# Shaping a helical minibinder against HypA

The surface covered by this minibinder lay mainly on two helices of the hydrogenase maturation factor HypA from Oscillospiraceae. It combined leucine, methionine, tyrosine and isoleucine side chains with a border rich in glutamates.

Target sequence: MLCCFLFWAQGPVFFQKVSQTEKTEGSASAMHELPVVLDIIRTMEEETKKRGLKKITEIDLVIGELSSIVDESVQMYFEIAAEGTPCANAKLVFDHRPAMLQCTVCKRKFPHGKDFLCPYCGGDSVLVQGTGREFYIRSYDGGQG

Starting binder, 63 residues: QNSRSRLIRLLIKLITEPLRELAKMAAEEAASGSGPSEEEERERERIRRILAKLTAYLIKALQ

All structures and binding effects described here were computed, and however plausible, none was measured.

On the binder's first helix, L14 lay against target S73, M76 and Y77, while E17 reached target H32, E33 and L34. On its second helix, I47, I50, L54 and Y57 ran across target L38, A81, I80, Y77 and M76. Each variant was built from the best design so far, called the template, and compared with it. All substitutions are in the binder.

## The surface around target Y77

The first variant combined K13N, L14S and P18F, and was predicted to be severely damaging. No reliable binding arrangement emerged. K13 had formed a salt bridge with target E33, L14 had covered target M76 and Y77, and P18 had rested on target L34 and Y77. Serine probably left nonpolar surface uncovered, and phenylalanine may have crowded its site, but the effects could not be separated.

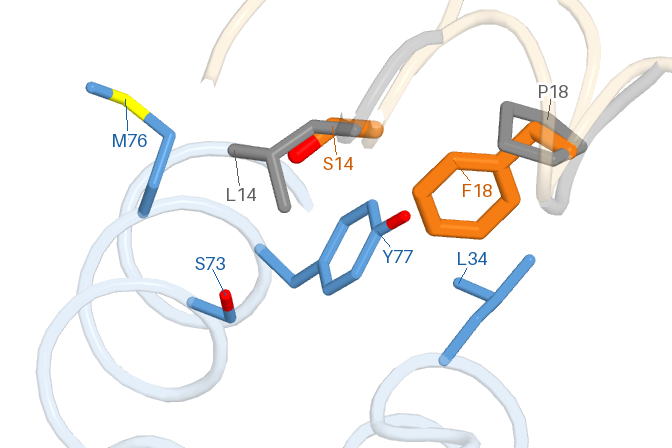
L14S and P18F overlaid on the earlier pose near target L34, S73, M76 and Y77, with old side chains gray, new ones orange and target residues blue. In every panel, a dashed line is a polar contact in that particular model; the description keeps to bonds found in a majority of the models.

E39R with I50V was predicted to be advantageous, and this variant became the template. Valine kept isoleucine's contacts with target Y77, I80 and A81 despite being one carbon smaller. Position 39 had no lasting contact before or after. A better fit or a more suitable charge near this acidic surface was possible, but the contacts did not explain the gain.

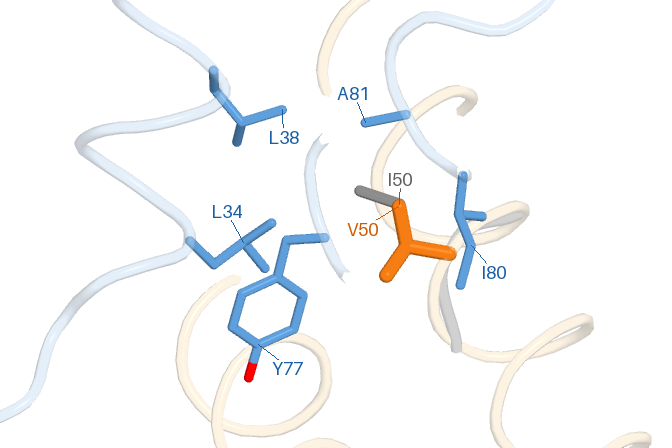
I50V beside target L34, L38, Y77, I80 and A81.

For P18M, R20L and E21K together, the prediction was heavy damage, and the binder could not be placed with confidence. In the template, P18 touched target L34, R20 grazed target H32, and E21 lay on target P35. Replacing proline with a long, flexible methionine may have altered the local helix shape, although either companion could have contributed.

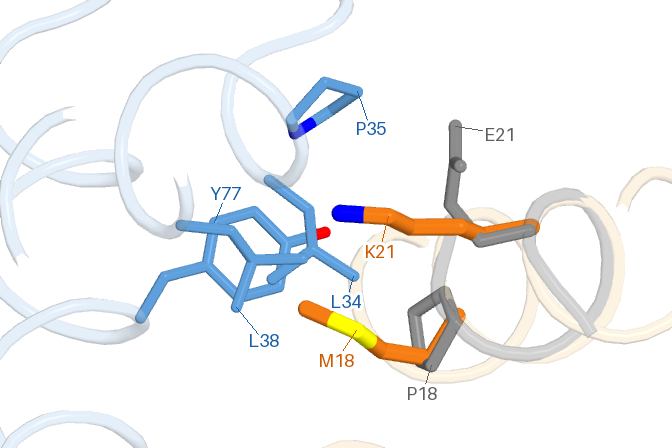
P18M and E21K superimposed on the earlier pose, with target L34, P35, L38 and Y77.

The pair L10F and L11Y was predicted to be advantageous and was carried forward. L10 had contacted only target E72, whereas F10 extended across E72, S73 and M76. Binder Y57 also regained contact with target M76. Position 11 only brushed that methionine as either residue, so the broad phenylalanine ring was the likelier source of the gain, though it was not tested alone.

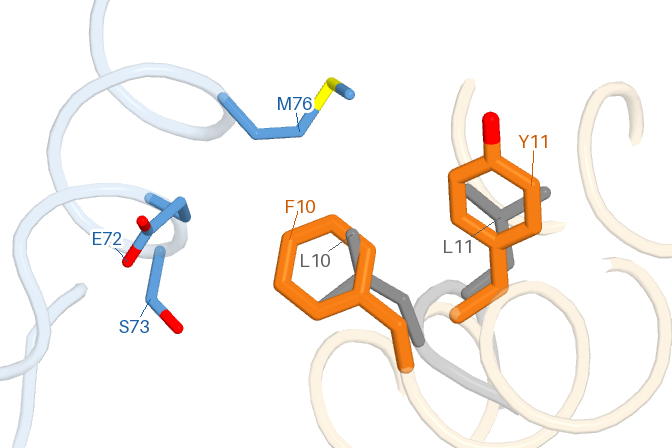
L10F and L11Y next to target E72, S73 and M76.

## Target H32 to L38 and the flanking contacts

A variant carrying E17R, R20P and L54I was predicted to be very damaging, leaving the binding mode unresolved. E17 had hydrogen-bonded to the backbone of target E33 and L34, probably as an acceptor, a role arginine's side chain cannot fill. Proline could have distorted the helix where R20 met target H32. Isoleucine also changed the branching at position 54, which had covered target M76, Y77 and I80.

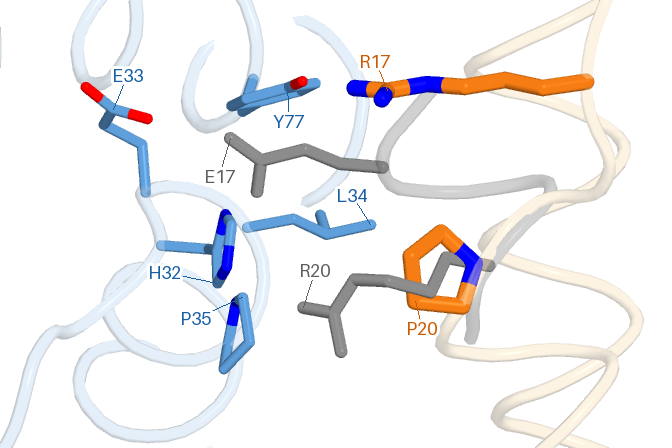
E17R and R20P laid over the earlier pose, near target H32, E33, L34, P35 and Y77.

Severe damage was also predicted for Y11Q with I47Y. The modelled complex was too uncertain to interpret. Y11 had made only glancing contact with target M76, while I47 had sat against target L38. A tyrosine may have been too bulky there, or the loss of the ring at position 11 may have affected the binder's own packing.

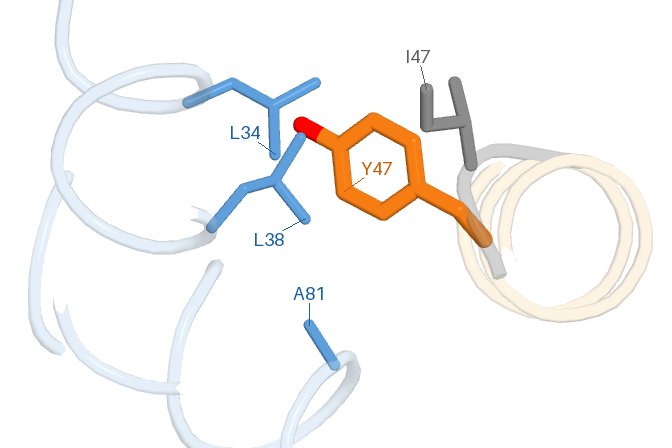
I47Y on the earlier design's pose, alongside target L34, L38 and A81.

F10W and E43Y were predicted to be tolerated, with essentially no change, so the template was retained. Tryptophan still covered target E72 and M76 and hydrogen-bonded to S73. Y43 lay against target L38 and R42 but gave up E43's salt bridge to that arginine. Binder V50 gained contact with target L34, while binder R46 lost target A81. These exchanges may have cancelled out.

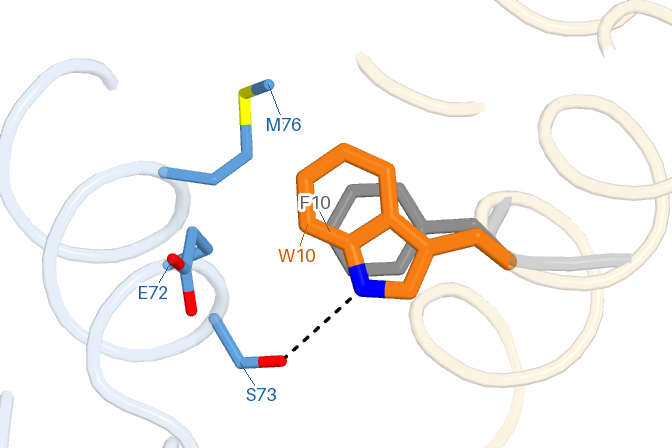
F10W with target E72, S73 and M76, the old binder overlaid on the new pose.

K13L with E17Y was likewise predicted to be tolerated, without displacing the template. K13 had become marginal to the interface, and leucine made no persistent contact. Y17 lost the backbone hydrogen bonds but lay on target H32, L34 and P35. Binder I47 and V50 also reached target L34, although R46 again left target A81. Nonpolar contact and removal of a negative charge beside target E33 may have offset the losses.

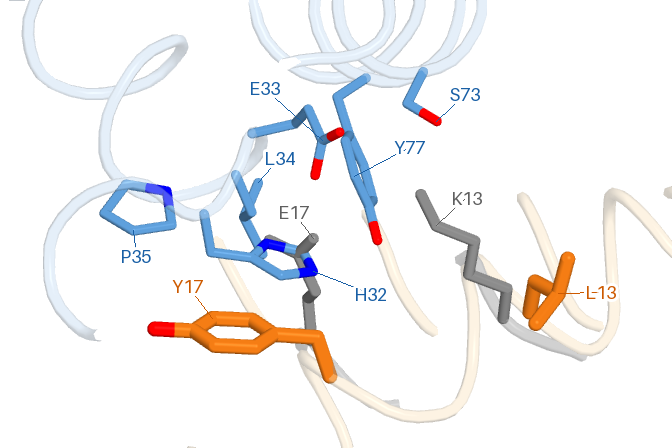
E17Y and K13L among target H32, E33, L34, P35, S73 and Y77.

## The acidic border: target E33, E45 and E83

Combining R46Y with L54V was predicted to be damaging. Binder R46 had formed a salt bridge with target E45 and a hydrogen bond to the backbone of target A81. Tyrosine touched target L38, I41, A81 and T85, but offered E45 only a neutral hydrogen bond. Meanwhile, V54 scarcely reached target I80, where leucine had spanned M76, Y77 and I80. New contacts from binder R42 and R49 apparently did not compensate.

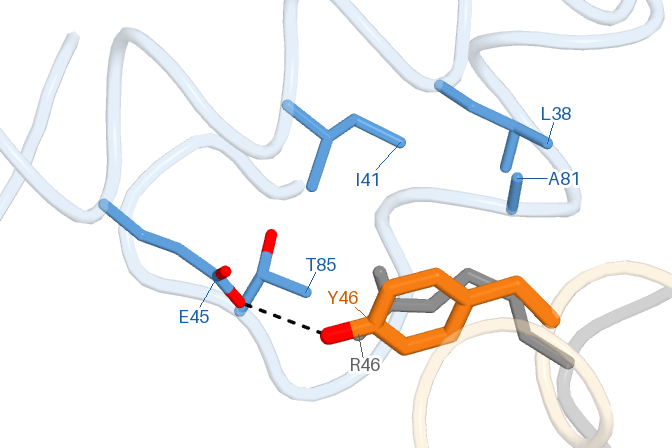
R46Y surrounded by target L38, I41, E45, A81 and T85.

When R46Y was paired with K13M, the predicted damage was large. Y46 kept contact with target L38 and hydrogen-bonded to E45, but lost A81. M13 merely grazed target S73, and binder F10 slipped off that serine. Binder R42 again bridged to target E45. Both substitutions removed positive charge near an acidic surface, a possible cause, although the contacts did not account for the size of the drop.

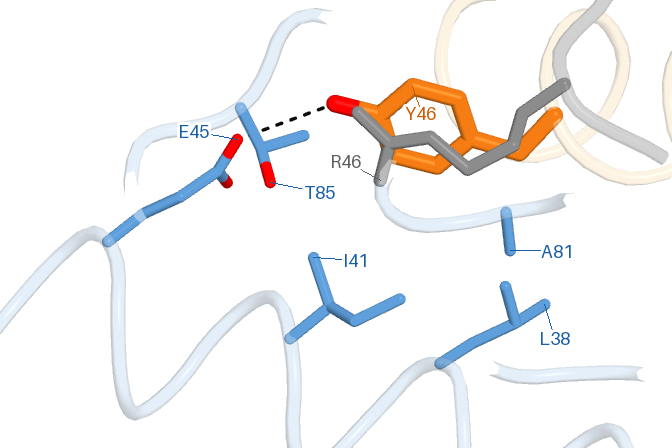
R46Y in this variant, with target L38, I41, E45, A81 and T85.

E17Q, R42S and R49Y were together predicted to be advantageous, giving a new template. Glutamine preserved the hydrogen bonds to the backbone of target E33 and L34. It also replaced a close approach of like charges with a hydrogen bond to E33, a chemically plausible benefit. Y49 exchanged arginine's salt bridge to target E83 for a hydrogen bond and packing against I80 and E83, while binder K53 lost its own bridge to E83. Binder position 42 had no stable contact in either form. The credit could not be assigned to any single substitution.

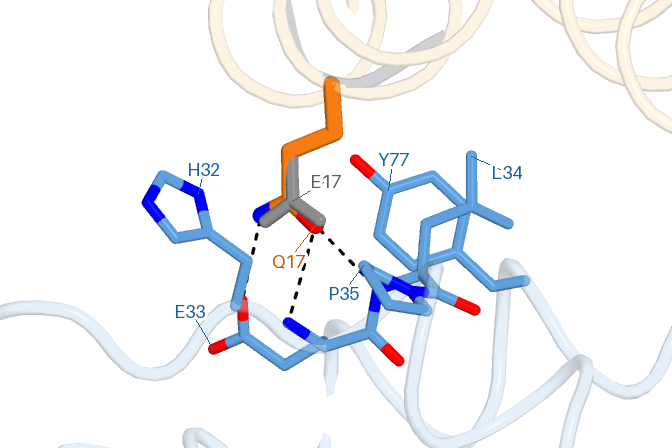
E17Q facing target H32, E33, L34, P35 and Y77.

The combination of P18V, R20E and E21Y was predicted to be tolerated, and the template stood. V18 touched target L34 and Y77, and Y21 spread from target P35 onto L34 and L38. However, E20 hardly met target H32, binder Q17 lost its packing on target L34, and binder R46 left target L38. Proline was thus replaceable at position 18, perhaps because valine is similarly compact.

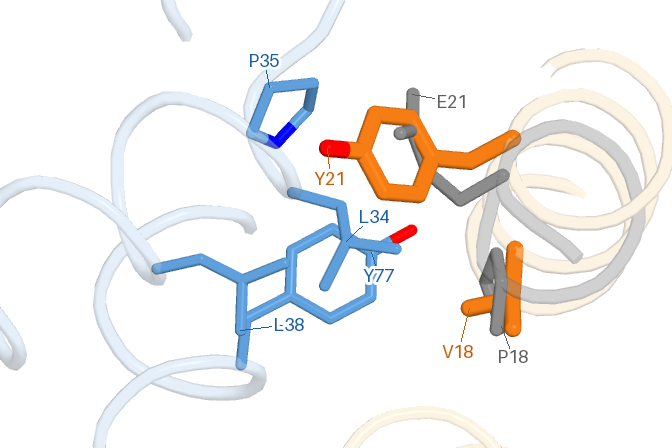
E21Y and P18V near target L34, P35, L38 and Y77.

F10L, R46M and Y49R made up a variant predicted to be damaging. L10 only skimmed target S73 and M76. Methionine covered target L38, I41 and A81 but could not reproduce R46's salt bridge or backbone hydrogen bond. R49 bonded to the backbone of target A81 and E83, yet both it and binder Y57 were out of contact with target I80. Losses of packing and charge pairing probably added up.

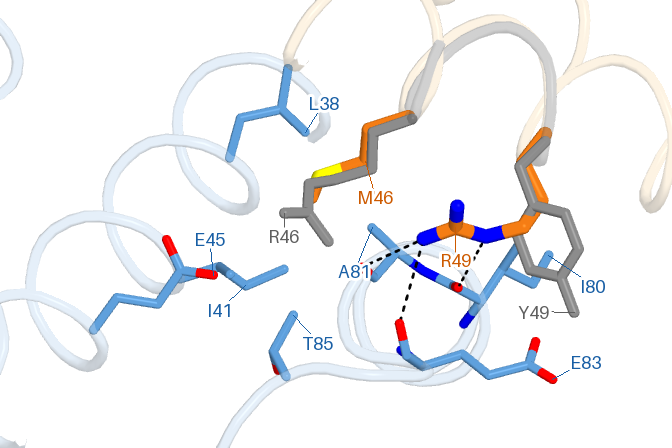
R46M and Y49R with target L38, I41, E45, I80, A81, E83 and T85.

K13L, R46L and K53Y were predicted to be strongly damaging, and no dependable complex was obtained. All removed positive charges, including the partner of target E45, and tyrosine added bulk where K53 had lain on target I80. Since K13L had been tolerated in another combination, suspicion fell more on positions 46 and 53.

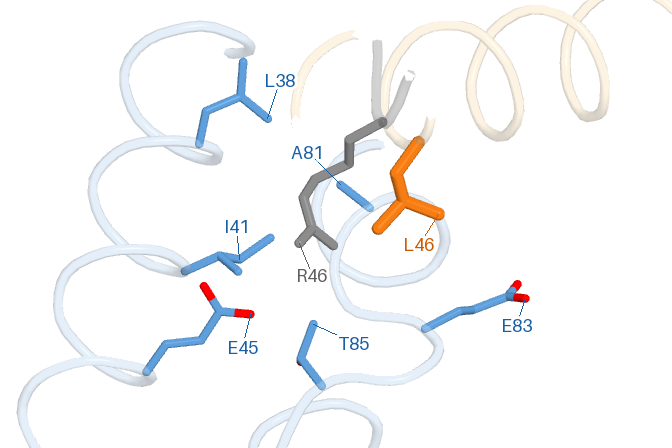
R46L overlaid on the earlier pose, beside target L38, I41, E45, A81, E83 and T85.

## Contacts around target P35, L38 and I80

R20E with E43N was predicted to be tolerated, with no net change, and was not adopted. E20 hydrogen-bonded to target H32, against which arginine had rested. N43 lost the salt bridge to target R42 and nearly withdrew from target L38. As with E43Y, that salt bridge appeared dispensable.

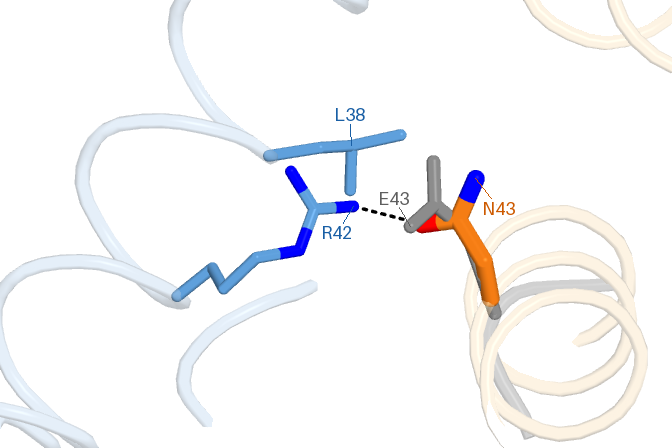
E43N beside target L38 and R42.

A neutral, tolerated result was predicted for E21Y with E41R, which left the template in place. Y21 added target L38 to the existing contact with P35, while binder position 41 remained without a steady partner. Covering more surface here brought no evident benefit.

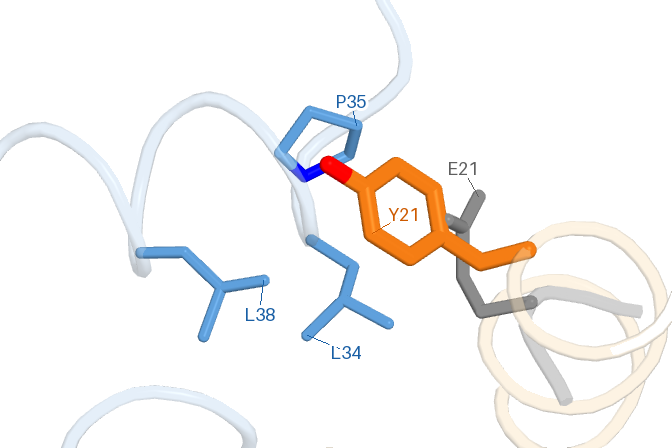
E21Y next to target L34, P35 and L38.

The substitutions Y11F, K53L and L54N were predicted to be highly damaging, with no convincing placement of the binder. Y11 had been peripheral to target M76, and K53 had touched target I80. L54 had covered target Y77 and I80, so a shorter, polar asparagine there was the most plausible liability, although it was not isolated.

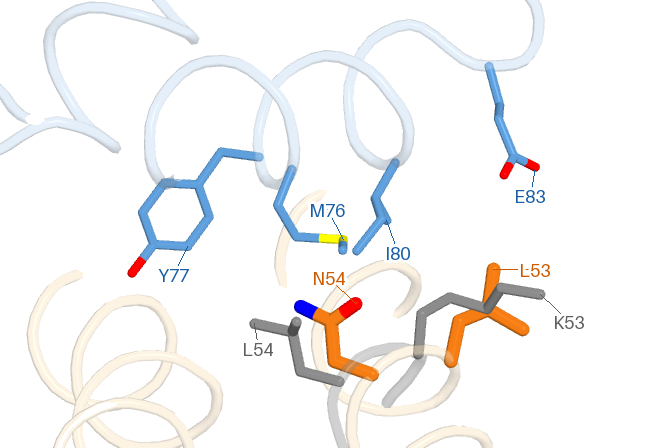
L54N and K53L superimposed on the earlier pose, with target M76, Y77, I80 and E83.

## What the HypA surface favored

The best design carried L10F, L11Y, E17Q, E39R, R42S, R49Y and I50V. It was predicted to be far better than the starting binder, with a confidently modelled interface.

Final sequence: QNSRSRLIRFYIKLITQPLRELAKMAAEEAASGSGPSEREESERERIRYVLAKLTAYLIKALQ

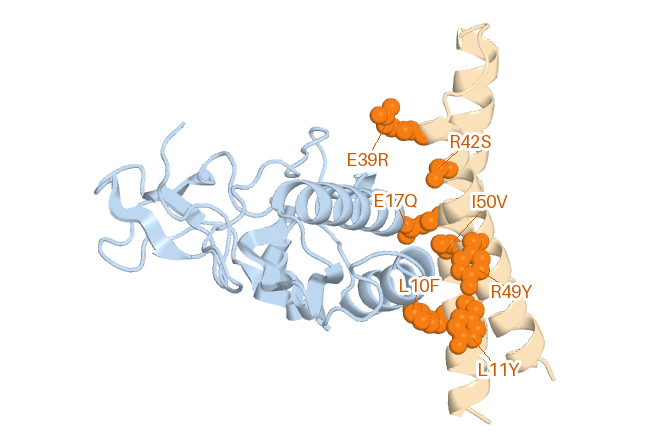
The final complex, with the target pale blue, the binder pale orange and side chains that differ from the start as orange spheres.

The predictions favored nonpolar coverage of target M76, Y77 and I80 by binder L14, V50, L54 and Y57, with an aromatic ring at position 10 and I47 against target L38. Every variant that replaced L54 fared worse, even with isoleucine or valine.

At the acidic border, they favored arginine at binder position 46, pairing with target E45 and bonding to the backbone of A81. The best design also placed a neutral hydrogen-bonding glutamine at position 17, beside target E33, and tyrosine at position 49, against target I80 and E83. Binder positions 20, 21 and 43 accepted some alternatives.

Because substitutions always came in groups, these preferences remained inferences. The predictions argued against uncharged replacements for binder R46, small polar residues at positions 14 and 54, large side chains at 18 and 47, replacement of K53, and a new proline within the first helix.